The target, a PPM-type phosphatase domain-containing protein from Streptomyces: MFADRARLLMAQVSLALAVRARPADGARHGGDVCDAVLTPAGPRLILCDVKGHGPDAAALAAAVRAFFRHTAATEADPVRVVRTLDARLSPALGTEDFVTCLLADLRPDEVRLVNCGHPPPLRAGRRLRPLAPPDPSPPLGLAPDPKLQRAPLLPDERLLLHTDGLTEARNHDGAFFPLDRNVLAALNAPTLNQALDRLLDLLHRHTGRPTTADDLTLILMQPVAAARTAPSSGLAGPGPQCPDPHGRL

The starting nanobody: QVQLVESGGGLVQAGDSLRLACAASGIIFSLIEVGWFRQAPGKEREYIARIDPGDGSTYYADSVKGRYTISRDNAKNTAYLQMNSLKPEDTANYYCAALSITLRGGIYYLGNYWGQGTQVTVSS

Predicted starting complex, target first:
Amino acid sequence: MFADRARLLMAQVSLALAVRARPADGARHGGDVCDAVLTPAGPRLILCDVKGHGPDAAALAAAVRAFFRHTAATEADPVRVVRTLDARLSPALGTEDFVTCLLADLRPDEVRLVNCGHPPPLRAGRRLRPLAPPDPSPPLGLAPDPKLQRAPLLPDERLLLHTDGLTEARNHDGAFFPLDRNVLAALNAPTLNQALDRLLDLLHRHTGRPTTADDLTLILMQPVAAARTAPSSGLAGPGPQCPDPHGRL
Amino acid sequence: QVQLVESGGGLVQAGDSLRLACAASGIIFSLIEVGWFRQAPGKEREYIARIDPGDGSTYYADSVKGRYTISRDNAKNTAYLQMNSLKPEDTANYYCAALSITLRGGIYYLGNYWGQGTQVTVSS
């Protein structure tokens, strides 16, 4: 009891992450949202995918980011963050609109997840393991039932958050992109950048095209030693963001 | 090494004001997000205010909005929390924290750092 409280007060969480994002063919602005804020227990990341029939996907994505930044930094309970996000978004969603949502709280040796209708993140260690919620929830806008899920994430492991543009990518025969040992080998490349580049190479070979039918966002993260995260020189980086199709990152 | 040191806590009366400071060392202060947290006995830690690097955008919890002001002085590597109209329910241990986000070679490095806290006690 006392050790857990003392550890929480002194907890330090450090991680490295790389991002790749590709908007769908013909999209001016993707519907994917990724962002990070500081919480009492460490970094909190979100990955959302705005689904719907309207041309307003970019506006909804911007609203999701704004509501997340407003709520997530000052709310400790990740389940309540997602419920608040649903409540704030629901008036802006049309009858066919919804938002898949994956929220990840990073802790020492652990990740805590709230998943509402989003593709499960992949943990890459000795094996590739999808971290699917035991009680799946509908996405935001469709009466979500967000629940907390806890999973180990050890220092030598990596976690991939992704959108369905990865898993629903089809080859010319219509077969979906497989999450197999080739993906595990790619994700275990020596650096995060090499890992994502190799994963994208596998995806390109599968589809035969440099772009996908759906927006694609990949976030690969790995715990790191605290000394590697201290800024000692240089410029502040922007927070993790999904690229604008017309902007450069 | 990165260090955050809080100061300015103490015992005050309801309705008083108090100013907390968070002094940072071992880090380029202008590049970090700084937040203030508090924890009352038997309660969960509460995130109460944040100030972003760069444009200095600020965010406040509803429980303190309008009464507290967060600010930063990059020349002194210090963030401040001005607390006005204090109430007995504001009694807590107050912590500053920093989130560092650095982009190097296409990799984001995220780190968080904590101070040891300063006690604020508001008597009725």

The site centred on target strand residues 12–17 and the Val37–Pro43 stretch, flanked by Arg69, Asn193 and the tail from Arg228 onward. Numbering is sequential along each chain, not by an antibody scheme. All structures and binding changes were computed, and none was checked by experiment. Each design was made from, and compared with, the best so far, called the template.

The first design changed arginine 50 to lysine in CDR2, where the arginine lay against target Ala73 and near the like-charged Arg69. Predicted binding was essentially unchanged, and the template stayed. Lysine made no lasting contact but kept the charge, so any repulsion probably remained.

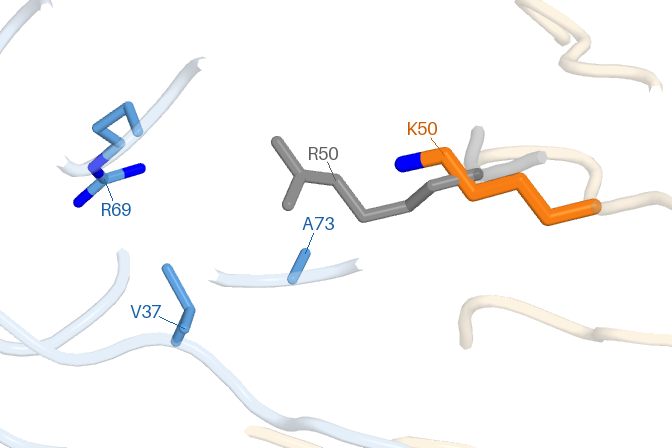
Arginine 50 to lysine near target Arg69 and Ala73, with the old side chain gray, the new orange and target residues blue. Only one of the repeated predictions is pictured each time, with dashes for its possible hydrogen bonds; the text follows the consensus of the predictions, so the two can differ.

Next came threonine 102 to tyrosine in CDR3. The threonine had only grazed target Pro231 and Leu235. Computed binding went up, making this the template. Tyr102 hydrogen-bonded to the target's Arg228 backbone and lay along Thr229, Ala230 and Pro231, its long aromatic side chain apparently covering surface that threonine could not reach.

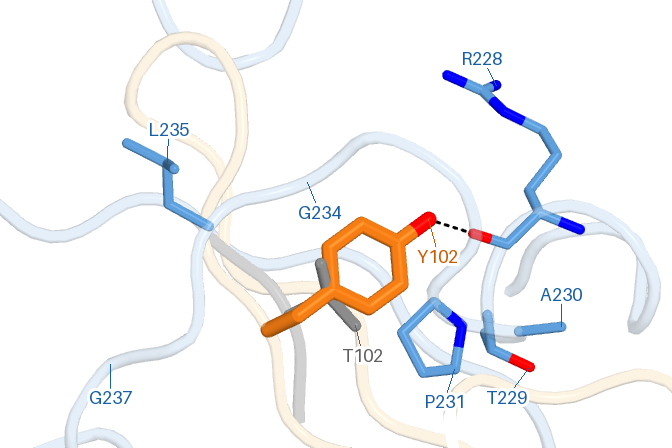
Threonine 102 to tyrosine beside target Arg228 through Pro231.

The third design combined serine 57 to threonine, leucine 103 to tyrosine and asparagine 112 to aspartate. Ser57 had no regular partner, Leu103 brushed target Leu235, and Asn112 bonded to the target's Val13 backbone and touched Leu38. By the model, this design was far less likely to bind. It could not be placed reliably, leaving no contacts to single out a cause.

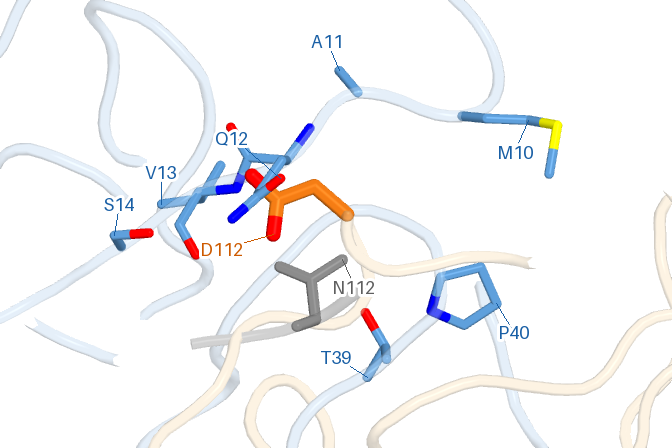
Asparagine 112 to aspartate near target Gln12 and Val13, overlaid on the template's pose.

Another design took isoleucine 27 to arginine, serine 100 to alanine and leucine 110 to tyrosine. Ile27 skimmed target Pro231, Ser100 bonded to the target's Thr229 backbone, and Leu110 paired with the target's Leu15 backbone while touching Leu17. Predicted binding fell sharply, with no dependable pose. Losing the serine hydroxyl or crowding the strand with tyrosine could have contributed.

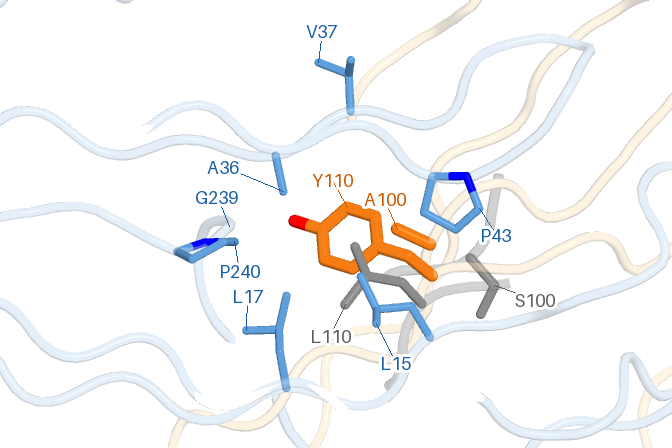
Leucine 110 to tyrosine and serine 100 to alanine, with target Leu15, Leu17 and Pro43.

Isoleucine 107 to tyrosine, leucine 110 to phenylalanine and tyrosine 113 to leucine followed. Besides Leu110's strand contacts, these positions supplied Ile107's contact with target Ala16, Ala18, Leu192 and Asn193, and Tyr113's hydrogen bonds to target Thr229 and Ala230. Computed binding dropped steeply, and no convincing complex emerged. The added rings may have been too bulky, and leucine lacks tyrosine's hydroxyl.

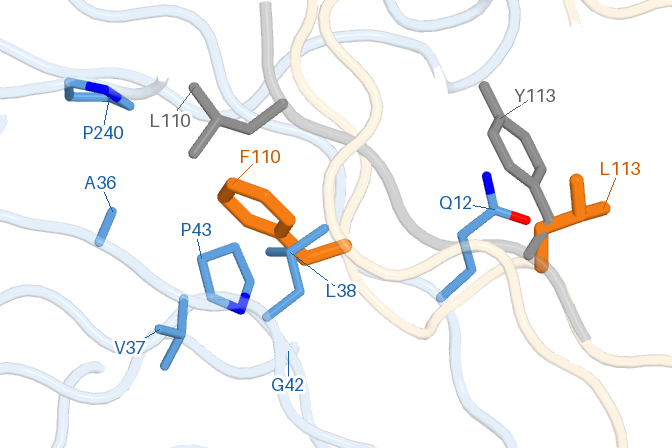
Leucine 110 to phenylalanine and tyrosine 113 to leucine near target Gln12 and Pro43, overlaid on the template's pose.

The sixth design changed isoleucine 101 to valine, tyrosine 108 to glutamate and tyrosine 109 to arginine. Ile101 grazed the target's tail; Tyr108 paired with target Leu17 and covered Val19; Tyr109 rested on target Ala16, Arg228 and Thr229. The model found binding much less likely and settled on no pose. Charges probably suited this largely nonpolar surface poorly.

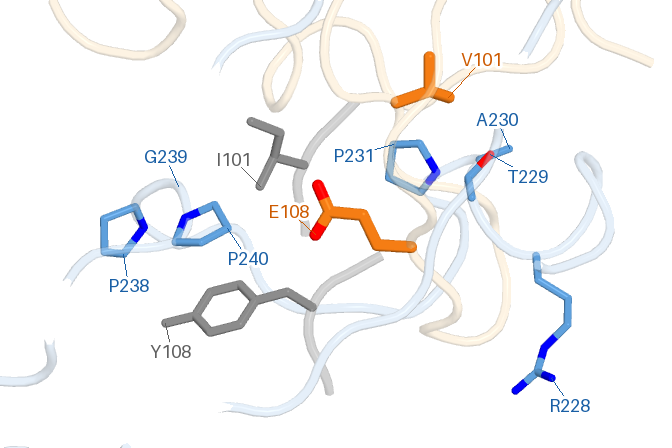
Tyrosine 108 to glutamate and isoleucine 101 to valine, with target Pro231 and Pro240, overlaid on the template's pose.

Then tyrosine 102 to threonine was combined with arginine 104 to glycine and asparagine 112 to aspartate. Tyr102 held the target's tail, Arg104 had no persistent contact, and Asn112 bonded to target Val13. Predicted binding was greatly reduced, and the placement was uncertain. Undoing the earlier gain presumably cost something, and glycine may have loosened the loop.

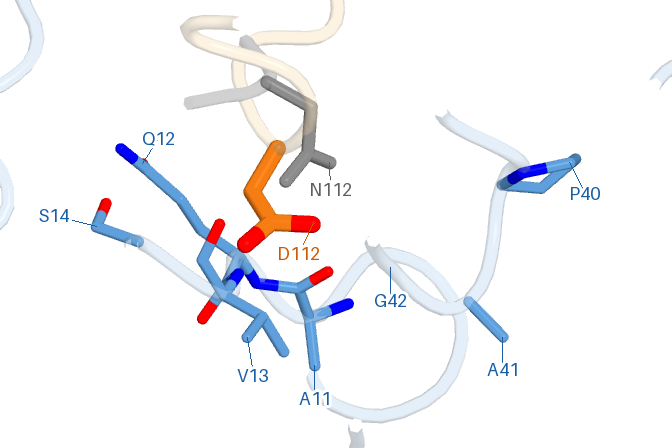
Asparagine 112 to aspartate beside target Ala11 through Ser14, overlaid on the template's pose.

The eighth design carried leucine 31 to arginine, isoleucine 107 to threonine and glycine 111 to serine. Leu31 brushed target Pro231, Ile107 lay between target Ala16 and Asn193, and Gly111 skimmed target Val13 and Ser14. Predicted binding improved, and all three were carried forward. Arg31 hydrogen-bonded to the target's Gly234 backbone, Thr107 to target Asn193 and Ser111 to target Ser14. Matching polar partners plausibly helped, though no mutation could be credited individually.

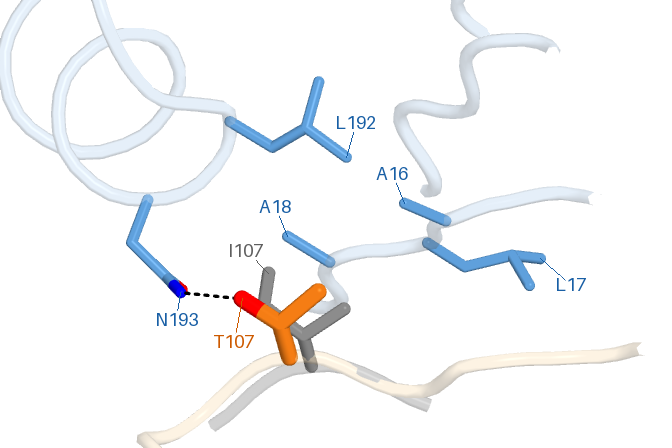
Isoleucine 107 to threonine between target Ala16 and Asn193.

Leucine 103 to tyrosine was then tried alone, at a position grazing target Gly234 and Leu235. Computed binding held about level, so the template stayed. The ring only skimmed target Leu235 through Pro238, suggesting a position with little to grip.

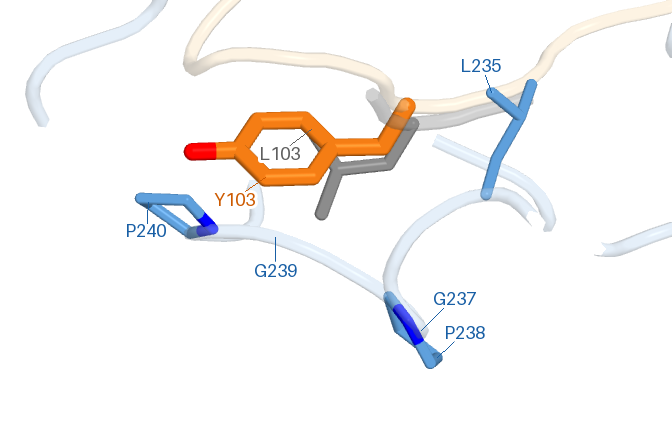
Leucine 103 to tyrosine near target Leu235 and Pro238.

Proline 53 to leucine altered a CDR2 residue in marginal contact with target Gly237. Computed binding went down. Leucine's contact was equally slight and did not explain the loss; proline may have helped shape the loop.

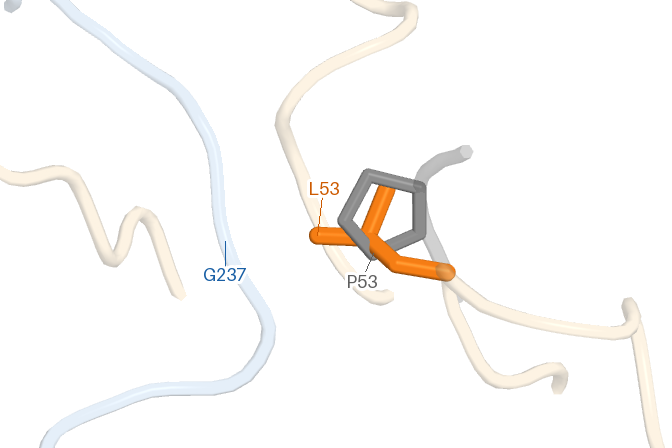
Proline 53 to leucine beside target Gly237.

The next design joined tyrosine 59 to phenylalanine, leucine 99 to glycine and leucine 110 to isoleucine. Tyr59 touched target His70, Leu99 sat on target Val37 and Leu38, and Leu110 met target Leu15 and Pro43. Predicted binding suffered badly. Ile110 kept the backbone pairing and added contacts, but Phe59 left His70 and Gly99 hardly reached Leu38. Framework Phe37 also lost target Leu38 and Thr39, suggesting a weakened hydrophobic patch.

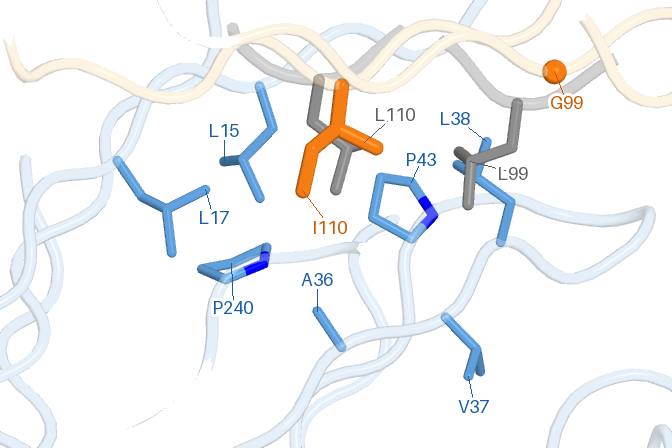
Leucine 110 to isoleucine and leucine 99 to glycine, with target Leu15, Val37 and Leu38.

Asparagine 112 to aspartate was then made by itself. The asparagine bonded to the backbones of target Ala11 and Val13 and touched Gln12, Leu38 and Pro43. By the model, the design was more likely to bind, and it became the template. The pose shifted: Asp112 kept Val13 and added backbone and side-chain hydrogen bonds with Gln12, probably securing the strand pairing. Its earlier failures may therefore have reflected the accompanying mutations or the older template.

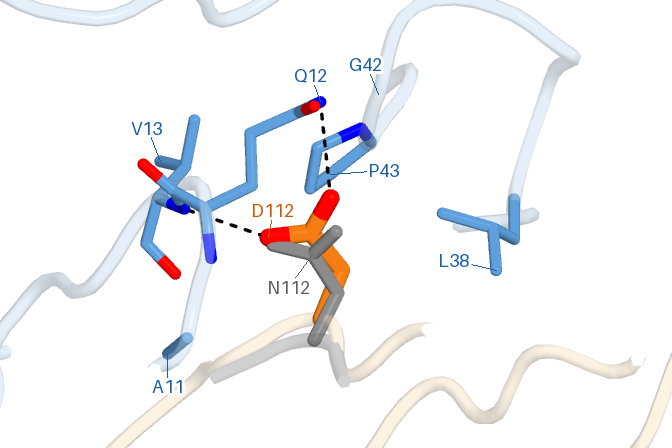
Asparagine 112 to aspartate beside target Gln12 and Val13.

Arginine 31 to tyrosine, leucine 99 to tyrosine and serine 111 to tyrosine came together. Arg31 by now had no stable partner, Leu99 nestled against target Ala36, Val37 and Pro43, and Ser111 bonded to target Ser14. Computed binding plunged, leaving no trustworthy pose. Rings at 99 and 111 may not have fitted.

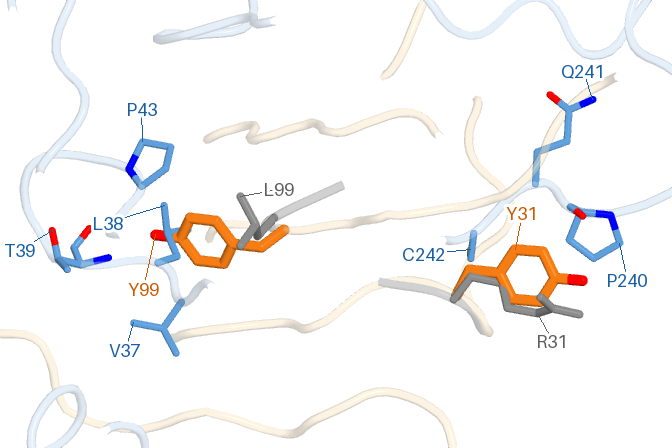
Leucine 99 to tyrosine and arginine 31 to tyrosine, with target Val37 and Pro43, overlaid on the template's pose.

Tyrosine 108 to histidine replaced the residue that paired with target Leu17 and covered Val19. Binding became far less likely in the model. The nanobody shifted and His108 kept no regular contact, suggesting that a smaller, more polar ring could not anchor this hydrophobic spot.

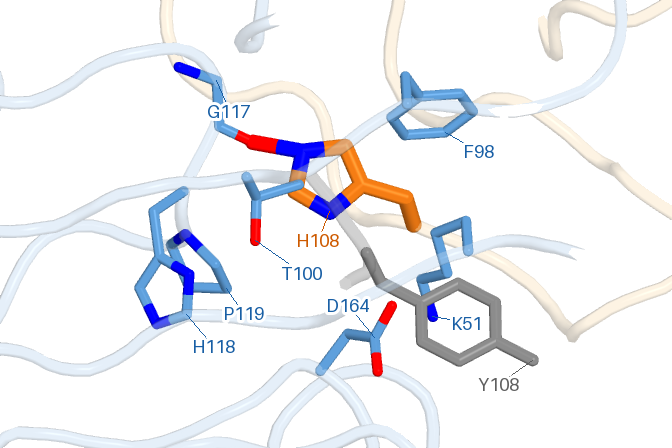
Tyrosine 108 to histidine, with target Phe98 and His118 and the old binder overlaid on the new pose.

Leucine 99 to isoleucine altered the side chain resting on target Ala36, Val37 and Pro43. Predicted binding was severely reduced. The pose moved, and Ile99 touched target Leu38 and Pro43 instead. Shape apparently mattered as well as hydrophobicity, since isoleucine branches nearer the backbone.

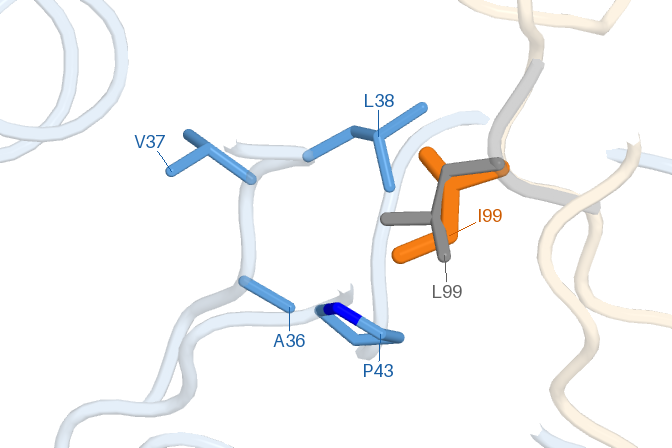
Leucine 99 to isoleucine among target Ala36, Val37, Leu38 and Pro43.

The twelfth design was the best overall, carrying Arg31, Tyr102, Thr107, Ser111 and Asp112. Its modelled interface was confident and its predicted binding far above the start's.

Its sequence: QVQLVESGGGLVQAGDSLRLACAASGIIFSRIEVGWFRQAPGKEREYIARIDPGDGSTYYADSVKGRYTISRDNAKNTAYLQMNSLKPEDTANYYCAALSIYLRGGTYYLSDYWGQGTQVTVSS

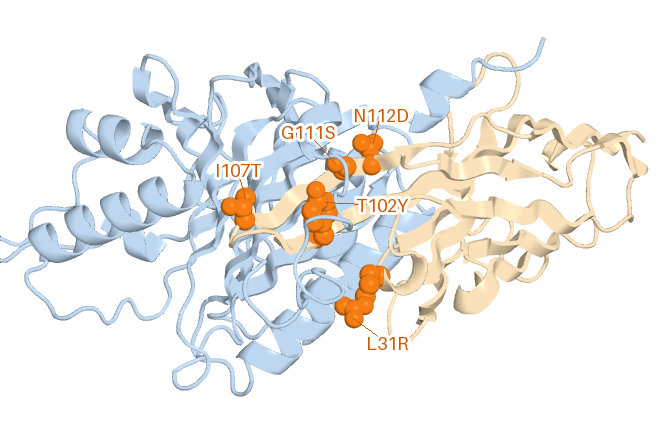
The final complex, with the target pale blue, the nanobody pale orange and mutated side chains as orange spheres.

For this target, the predictions favored a CDR3 whose residues 108, 110 and 112 paired backbone to backbone with target residues 12–17, while framework Phe37, Tyr47 and Trp114 covered the target's Leu38–Pro40. They favored leucine at 99, tyrosine at 108 over target Leu17 and Val19, tyrosine at 102 against target Pro231, and aspartate at 112 beside target Gln12. Small hydroxyl side chains at 107 and 111 suited target Asn193 and Ser14, though they were only tested in combination. The changes to avoid were reshaping Leu99, replacing Tyr108 with something more polar, removing Pro53 and, less certainly, putting aromatic bulk at 107, 110 or 111.